Fitting a helical minibinder to a glutaredoxin domain

A surface made largely of loops sets a binder an awkward chemical problem. Exposed backbone groups must keep their water or find new hydrogen-bond partners, while neighbouring hydrocarbon side chains are best buried. The site studied here, on a glutaredoxin domain-containing protein from Oribacterium sp. oral taxon 078, mixed such loops with helical residues, some nonpolar and some positively charged.

The target sequence was: MITVYGMPSCPDCETVEKEIRGNENFRFVDIGSHVGKMKEFLRLRDKNPAFDEAKKNGYIGIPCFLREDGSVTLSAEDVGL

The starting binder, 71 residues long, was: SFSPEDRRIIREFREFLERNKGKSLSDLLRLVMRFVDENEVNNRLFRRLMRIFFRRQAGDGGEEADDDDLQ

Structure prediction before any mutation:
């Protein structure tokens, strides 16, 4: 199961959300829907060097993709999308 | 259907975003979450604040309206 963190109002996130619809290998977490989900995302962002470029460039880093082994990528291509 | 206190927090949040205009989205998000924690914002209010925050980043409708009914 790959977890996607994003917001539906973000165009890149909306595209990913549509692509994974009905796909049991993915789940979408809307980080703007609950404080706890935003905090979950931020804990991930604070620990993972995958966000280093986004942070340097002033971006939030969504959509991002969390694999079951704890690894993170910001590339939809890396997870087969 | 927001309480008077919630509407005050929403107004303060808009002012907060205006004061921090020009910061990167990453820096703003950190400050936004501090604001959320300090005001003990519940999830309903949180969703409203997030719509305001991300709508500004998307450039939707220009400057934010001062009345919920108008956008």
């Amino acid at each position: 199961m790959i977890t996607v963190y994003g917001m539906p109002s973000c165009p890149d996130c909306e595209t990913v959300e549509k692509e994974i619809r009905g796909n049991e290998n993915f789940r979408f977490v809307d980080i703007g829907s609950h404080v706890g989900k935003m905090k979950e995302f931020l804990r991930l962002r604070d620990k993972n060097p995958a966000f280093d470029e986004a942070k340097k460039n002033g971006y939030i880093g969504i959509p991002c993709f969390l694999r079951e082994d704890g690894s993170v990528t910001l590339s939809a291509e890396d997870v087969g999308l | 259907s927001f309480s008077p206190e919630d509407r005050r927090i929403i107004r303060e949040f808009r002012e907060f975003l205006e004061r921090n205009k020009g910061k990167s989205l990453s820096d703003l998000l950190r400050l936004v979450m501090r604001f959320v924690d300090e005001n003990e914002v519940n999830n309903r209010l949180f969703r409203r604040l997030m719509r305001i925050f991300f709508r500004r980043q998307a450039g939707d409708g220009g400057e934010e309206a001062d009345d919920d009914d108008l956008q």

All structures and outcomes described here came from computation, with nothing measured by experiment. Each mutant was made from, and compared with, the best design so far, called the template.

At the start, binder S24, L25 and S26 met the target loop around G58 and I60, with S26 also hydrogen-bonding to target R45. Along the binder's second helix, L29 and M33 covered target M38, and D37 formed a salt bridge with target K39. The third helix laid N43, F46, R47 and M50 along the target's G32 to V35 stretch, and F54 against target M7 and I60.

With F46->Q, predicted binding to the target got far worse. The binder's phenylalanine had lain across target G32, S33, H34, V35 and M38, whereas the mutant could not be placed reliably at all. Glutamine offers a polar amide in place of a broad nonpolar face, and burying that amide was probably too costly.

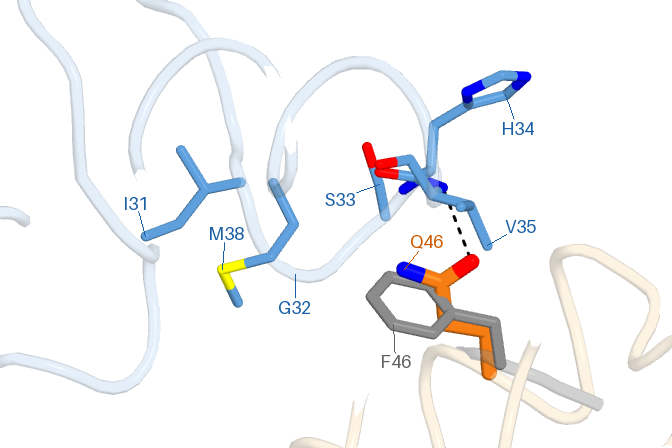
Binder F46->Q beside target G32, S33, H34, V35 and M38, with the old side chain gray, the new one orange and target residues blue. The close-ups each come from a single predicted structure, whose polar contacts are dashed; the description keeps to bonds found in a majority of the models.

The D37->I, F54->K variant of the binder lost a great deal of predicted affinity and had no dependable docked position. Isoleucine could not replace the salt bridge to target K39, and lysine put a charge where a ring had met target M7 and I60. Either could have done the damage, and this mutant did not separate them.

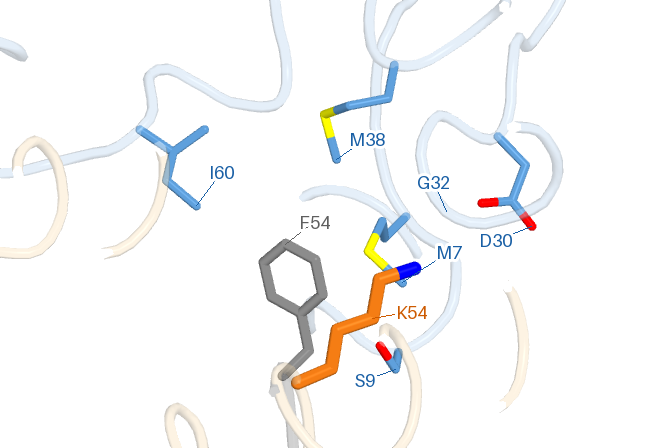
Binder F54->K, overlaid on the template's pose, near target M7, S9, M38 and I60.

The V36->F variant, modelled in complex with the target, was seemingly a weaker binder. Valine had only grazed target V35, and the larger ring found no lasting partner. Binder L29 gained target L42, but binder M50 lost target G32, suggesting that the extra bulk shifted the helices.

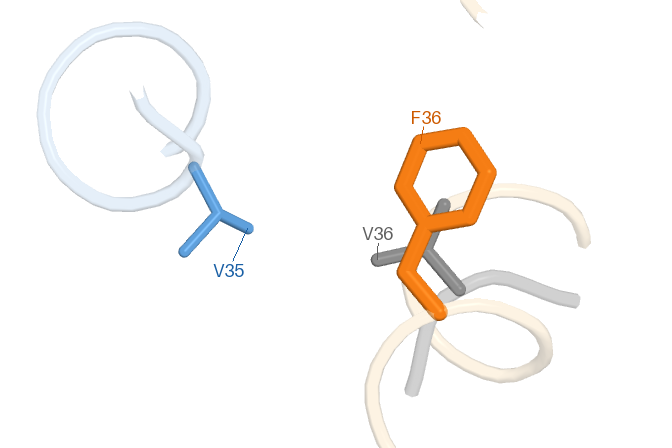
Binder V36->F near target V35.

When it came to D37->E, predicted binding stayed about where it was. The longer acid kept the salt bridge to target K39, and another appeared between binder R30 and target D46. Either length of carboxylate side chain evidently reached the flexible lysine. The template kept D37.

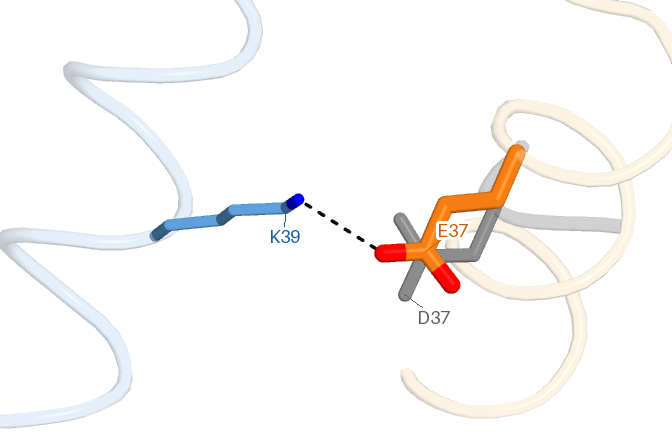
Binder D37->E with target K39.

The L29->Q variant lost much of its computed affinity. Leucine had rested against both target M38 and I60; glutamine left them and touched target L42 instead, while binder F46 lost target S33. The two side chains are similar in size, so the likely cause was placing a polar group in a greasy patch.

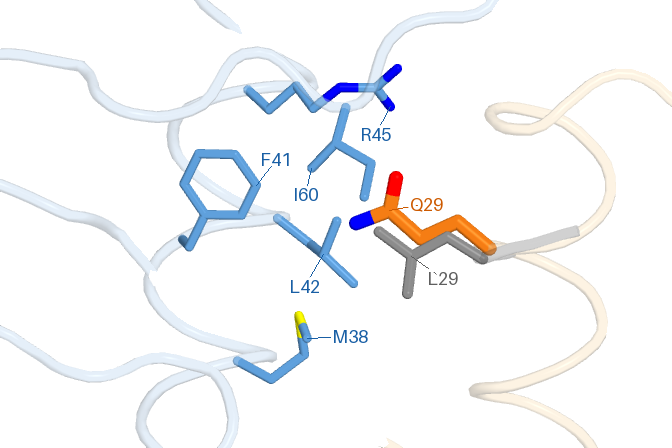
Binder L29->Q among target M38, F41, L42, R45 and I60.

Modelled with the target, the V41->E mutant appeared to be a far weaker binder, and no trustworthy arrangement of the complex emerged. This valine, in the loop between the binder's second and third helices, had merely brushed target V35. So light a contact did not explain the result; perhaps the charge disturbed the binder's own fold.

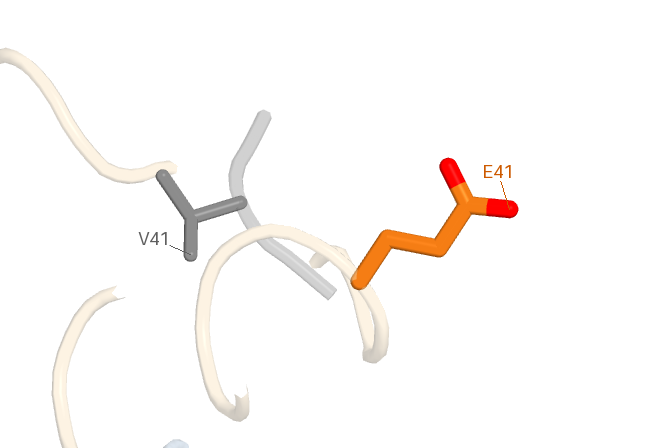
Binder V41->E, overlaid on the template's pose, with no target residue close enough to be drawn.

For R47->K, predicted binding was essentially unchanged. Lysine leaned on target S33 as arginine had, consistent with both being long, flexible and positive. Binder L29 also reached target L42 and binder R30 paired with target D46, without any net benefit. The starting design remained the template.

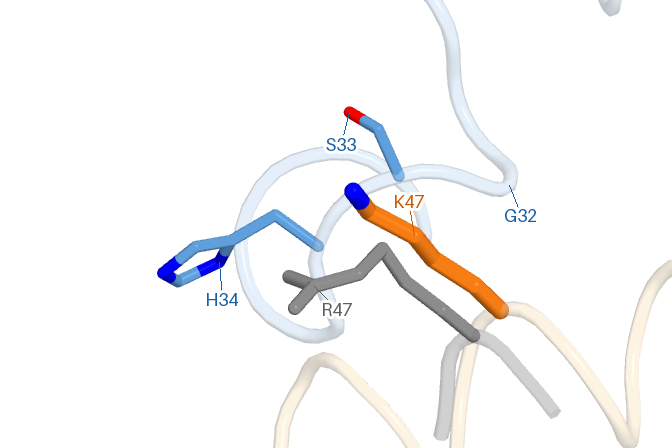
Binder R47->K beside target G32, S33 and H34.

The F54->M variant gained predicted affinity. Methionine touched the same target residues as phenylalanine, M7 and I60, so the list of partners did not account for the gain. A flexible nonpolar chain may have settled between them more comfortably than a rigid ring. This mutant became the template.

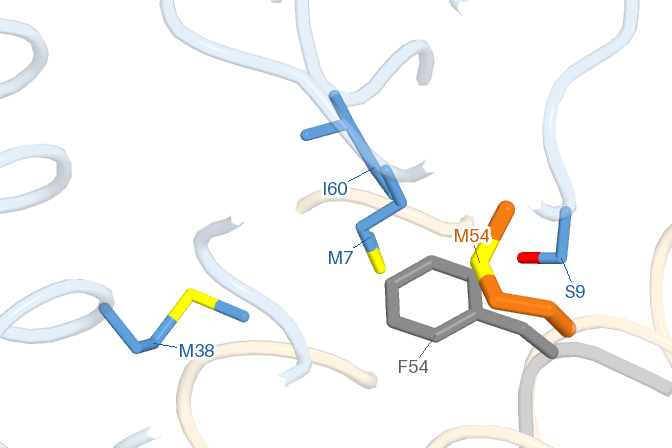
Binder F54->M among target M7, S9, M38 and I60.

The F46->L variant was seemingly no different as a binder in the modelled complex. Leucine still covered target G32 through V35 but fell short of target M38. Binder N43 gained contact with target S33, while binder R47 lost a hydrogen bond that the template made to that residue's backbone. Set beside the glutamine mutant, this suggested that nonpolar character mattered more here than aromaticity. F46 was retained.

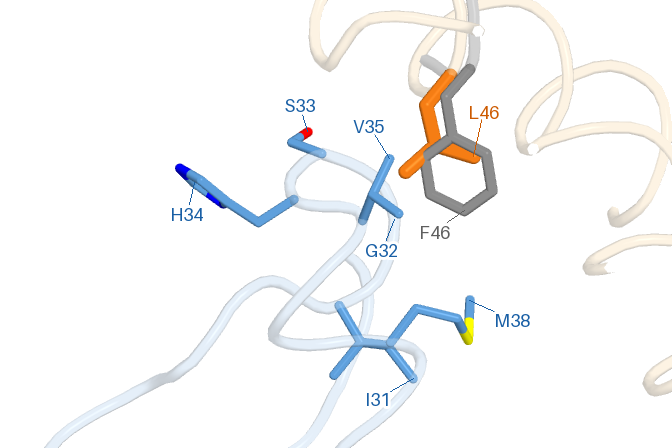
Binder F46->L against target G32, S33, H34, V35 and M38.

With L25->P, binding was predicted to get better. Proline kept leucine's contact with target I60, and further along the binder, F53 now reached target I60 and M54 reached target C10. Position 25 lay at the start of the second helix, where proline is well tolerated because its missing amide hydrogen is not needed for helical bonding. Its rigidity may have helped seat both helices. The mutation joined F54->M in the template.

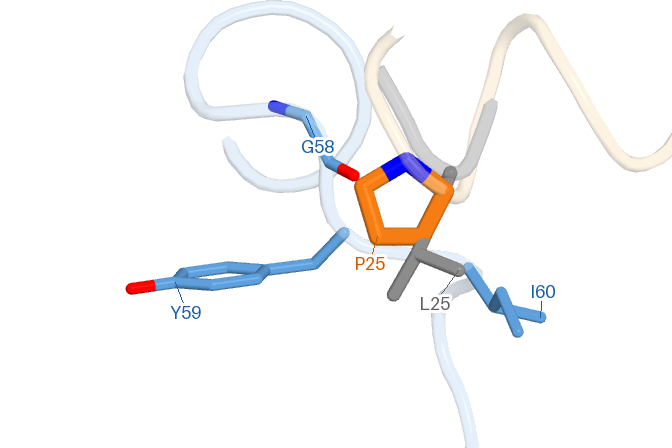
Binder L25->P next to target G58, Y59 and I60.

The R47->N variant kept roughly the same predicted affinity. Arginine had lain against target S33 and hydrogen-bonded to its backbone; the shorter asparagine bonded to the backbone of target G32 instead. The template's salt bridge between binder R30 and target D46 disappeared. Apparently neither that bridge nor a positive charge at position 47 was essential. R47 stayed.

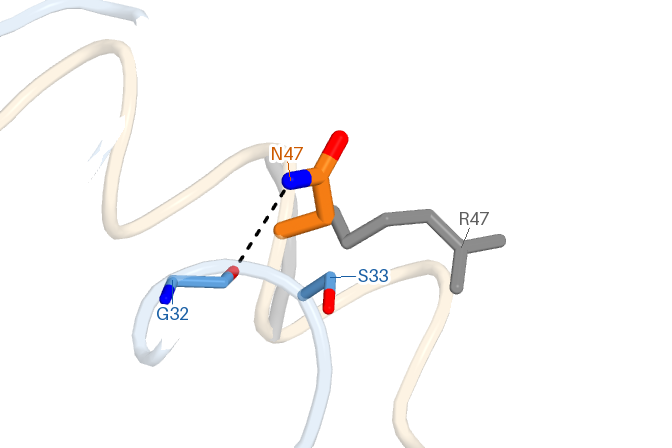
Binder R47->N beside target G32 and S33.

The N43->D, G62->V mutant, as modelled, seemed to bind about as well as the template. Aspartate preserved asparagine's contact with target H34 and its hydrogen bond to the target V35 backbone, and added a hydrogen bond to H34. Position 62, in the binder's tail, had no persistent target partner as either residue. The extra bond brought the pair no evident advantage, and neither mutation was carried forward from this mutant.

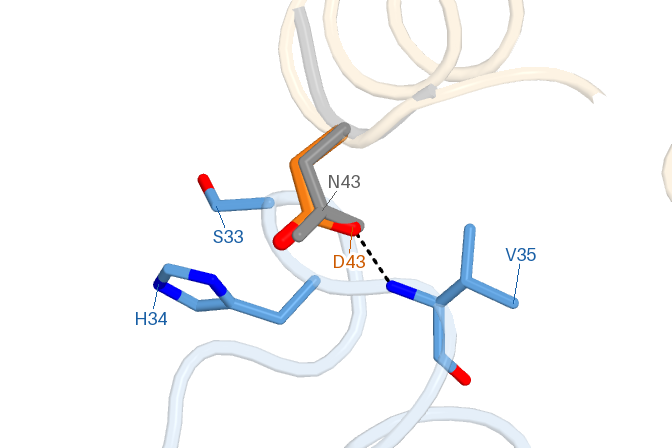
Binder N43->D with target S33, H34 and V35.

As for S24->T together with E64->A, computed binding stayed where it was. Threonine, another small hydroxyl-bearing residue, sat against target G58 just as serine had. Position 64 in the tail stayed clear of the target before and after. With the interface chemistry so little altered, the result was unsurprising, and the template was left alone.

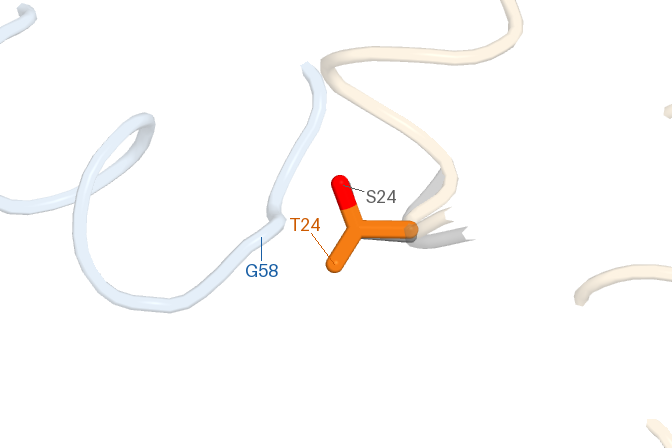
Binder S24->T against target G58.

The N43->D, Q57->I variant gained affinity in the prediction. Aspartate held the same contacts as asparagine, with target H34 and the V35 backbone. Glutamine 57, on the third helix, had made no regular contact, while isoleucine just reached target I60. Since N43->D had been neutral alongside G62->V, a small extension of the nonpolar patch was a tempting explanation, but neither mutation was tested alone. Both entered the template.

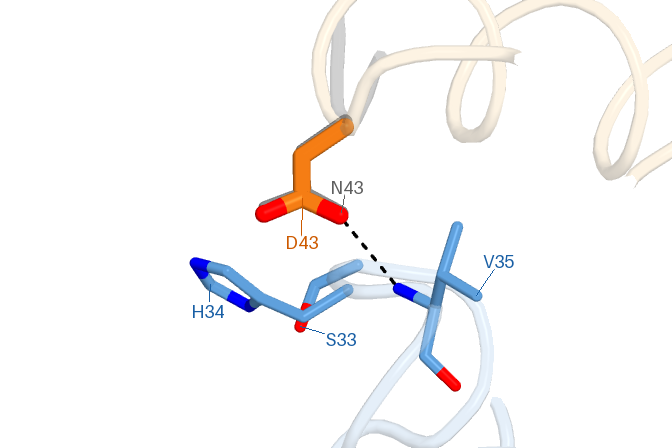
Binder N43->D, from the mutant also carrying Q57->I, near target S33, H34 and V35.

In its modelled complex, the V36->W mutant looked to be a much weaker binder. Valine by now rested against target V35, and tryptophan gave up that contact. Binder D43, F46 and M50 picked up interactions with target H34, S33 and M7 respectively, but binder M54 lost target C10. As with phenylalanine here, a large ring seemed to displace the interface without contributing to it. V36 was kept.

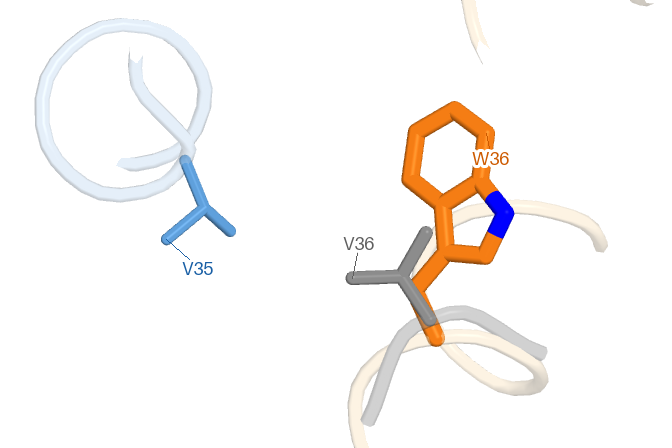
Binder V36->W near target V35.

With M50->F, predicted binding got worse. Methionine had touched target G32, and phenylalanine kept that contact while adding target M7 and M38. Binder M54, one helical turn away, again lost target C10. The ring may have propped the helix away from the surface, a reminder that more neighbours need not mean a better fit. The template kept M50.

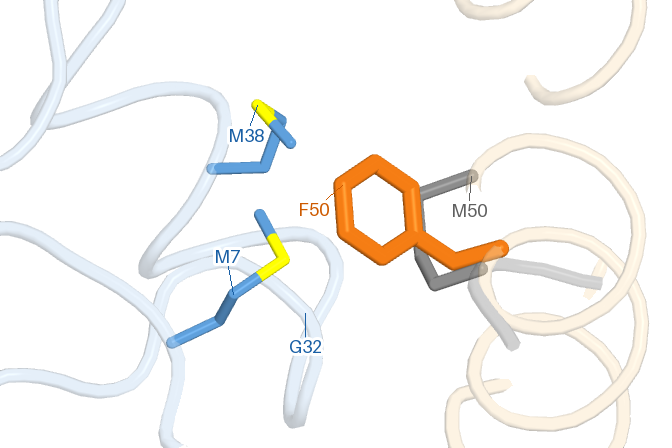
Binder M50->F among target M7, G32 and M38.

The best design overall carried L25->P, N43->D, F54->M and Q57->I. It was predicted to bind far better than the starting design, with a confidently modelled interface.

Its sequence was: SFSPEDRRIIREFREFLERNKGKSPSDLLRLVMRFVDENEVNDRLFRRLMRIFMRRIAGDGGEEADDDDLQ

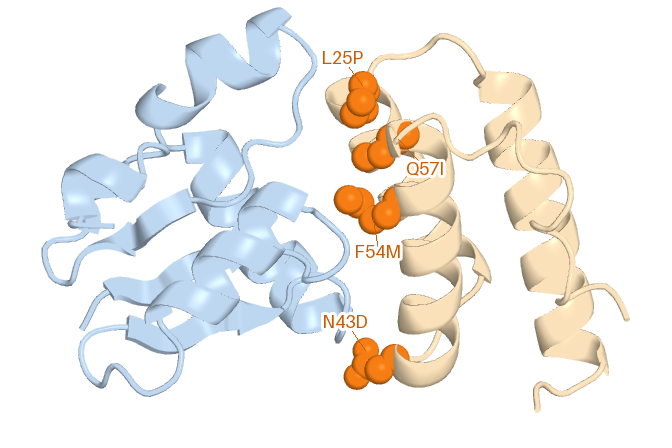
The whole final complex, with the target pale blue, the binder pale orange and side chains that differ from the start shown as orange spheres.

Taken together, the predictions favored a nonpolar centre with a closely fitted shape. That meant leucine at binder position 29 against target M38 and I60, and phenylalanine or leucine at 46 over target G32 to V35. Methionine was preferred to phenylalanine at both 50 and 54, facing target G32 and the M7 and C10 region respectively. Proline suited position 25 beside target I60, and a small valine suited 36 beside target V35. Binder M33 and S26 also contributed contacts, but were never varied.

Around that centre, the predictions allowed more freedom: either acid at binder position 37 for target K39, arginine, lysine or asparagine at 47, and, in paired mutations, asparagine or aspartate at 43 and serine or threonine at 24. Isoleucine at 57 was favored only as tested, together with D43. The changes they argued against were glutamine at 29 or 46, large rings at 36 or 50, glutamate at loop position 41, and removing the acid at 37 while putting lysine at 54.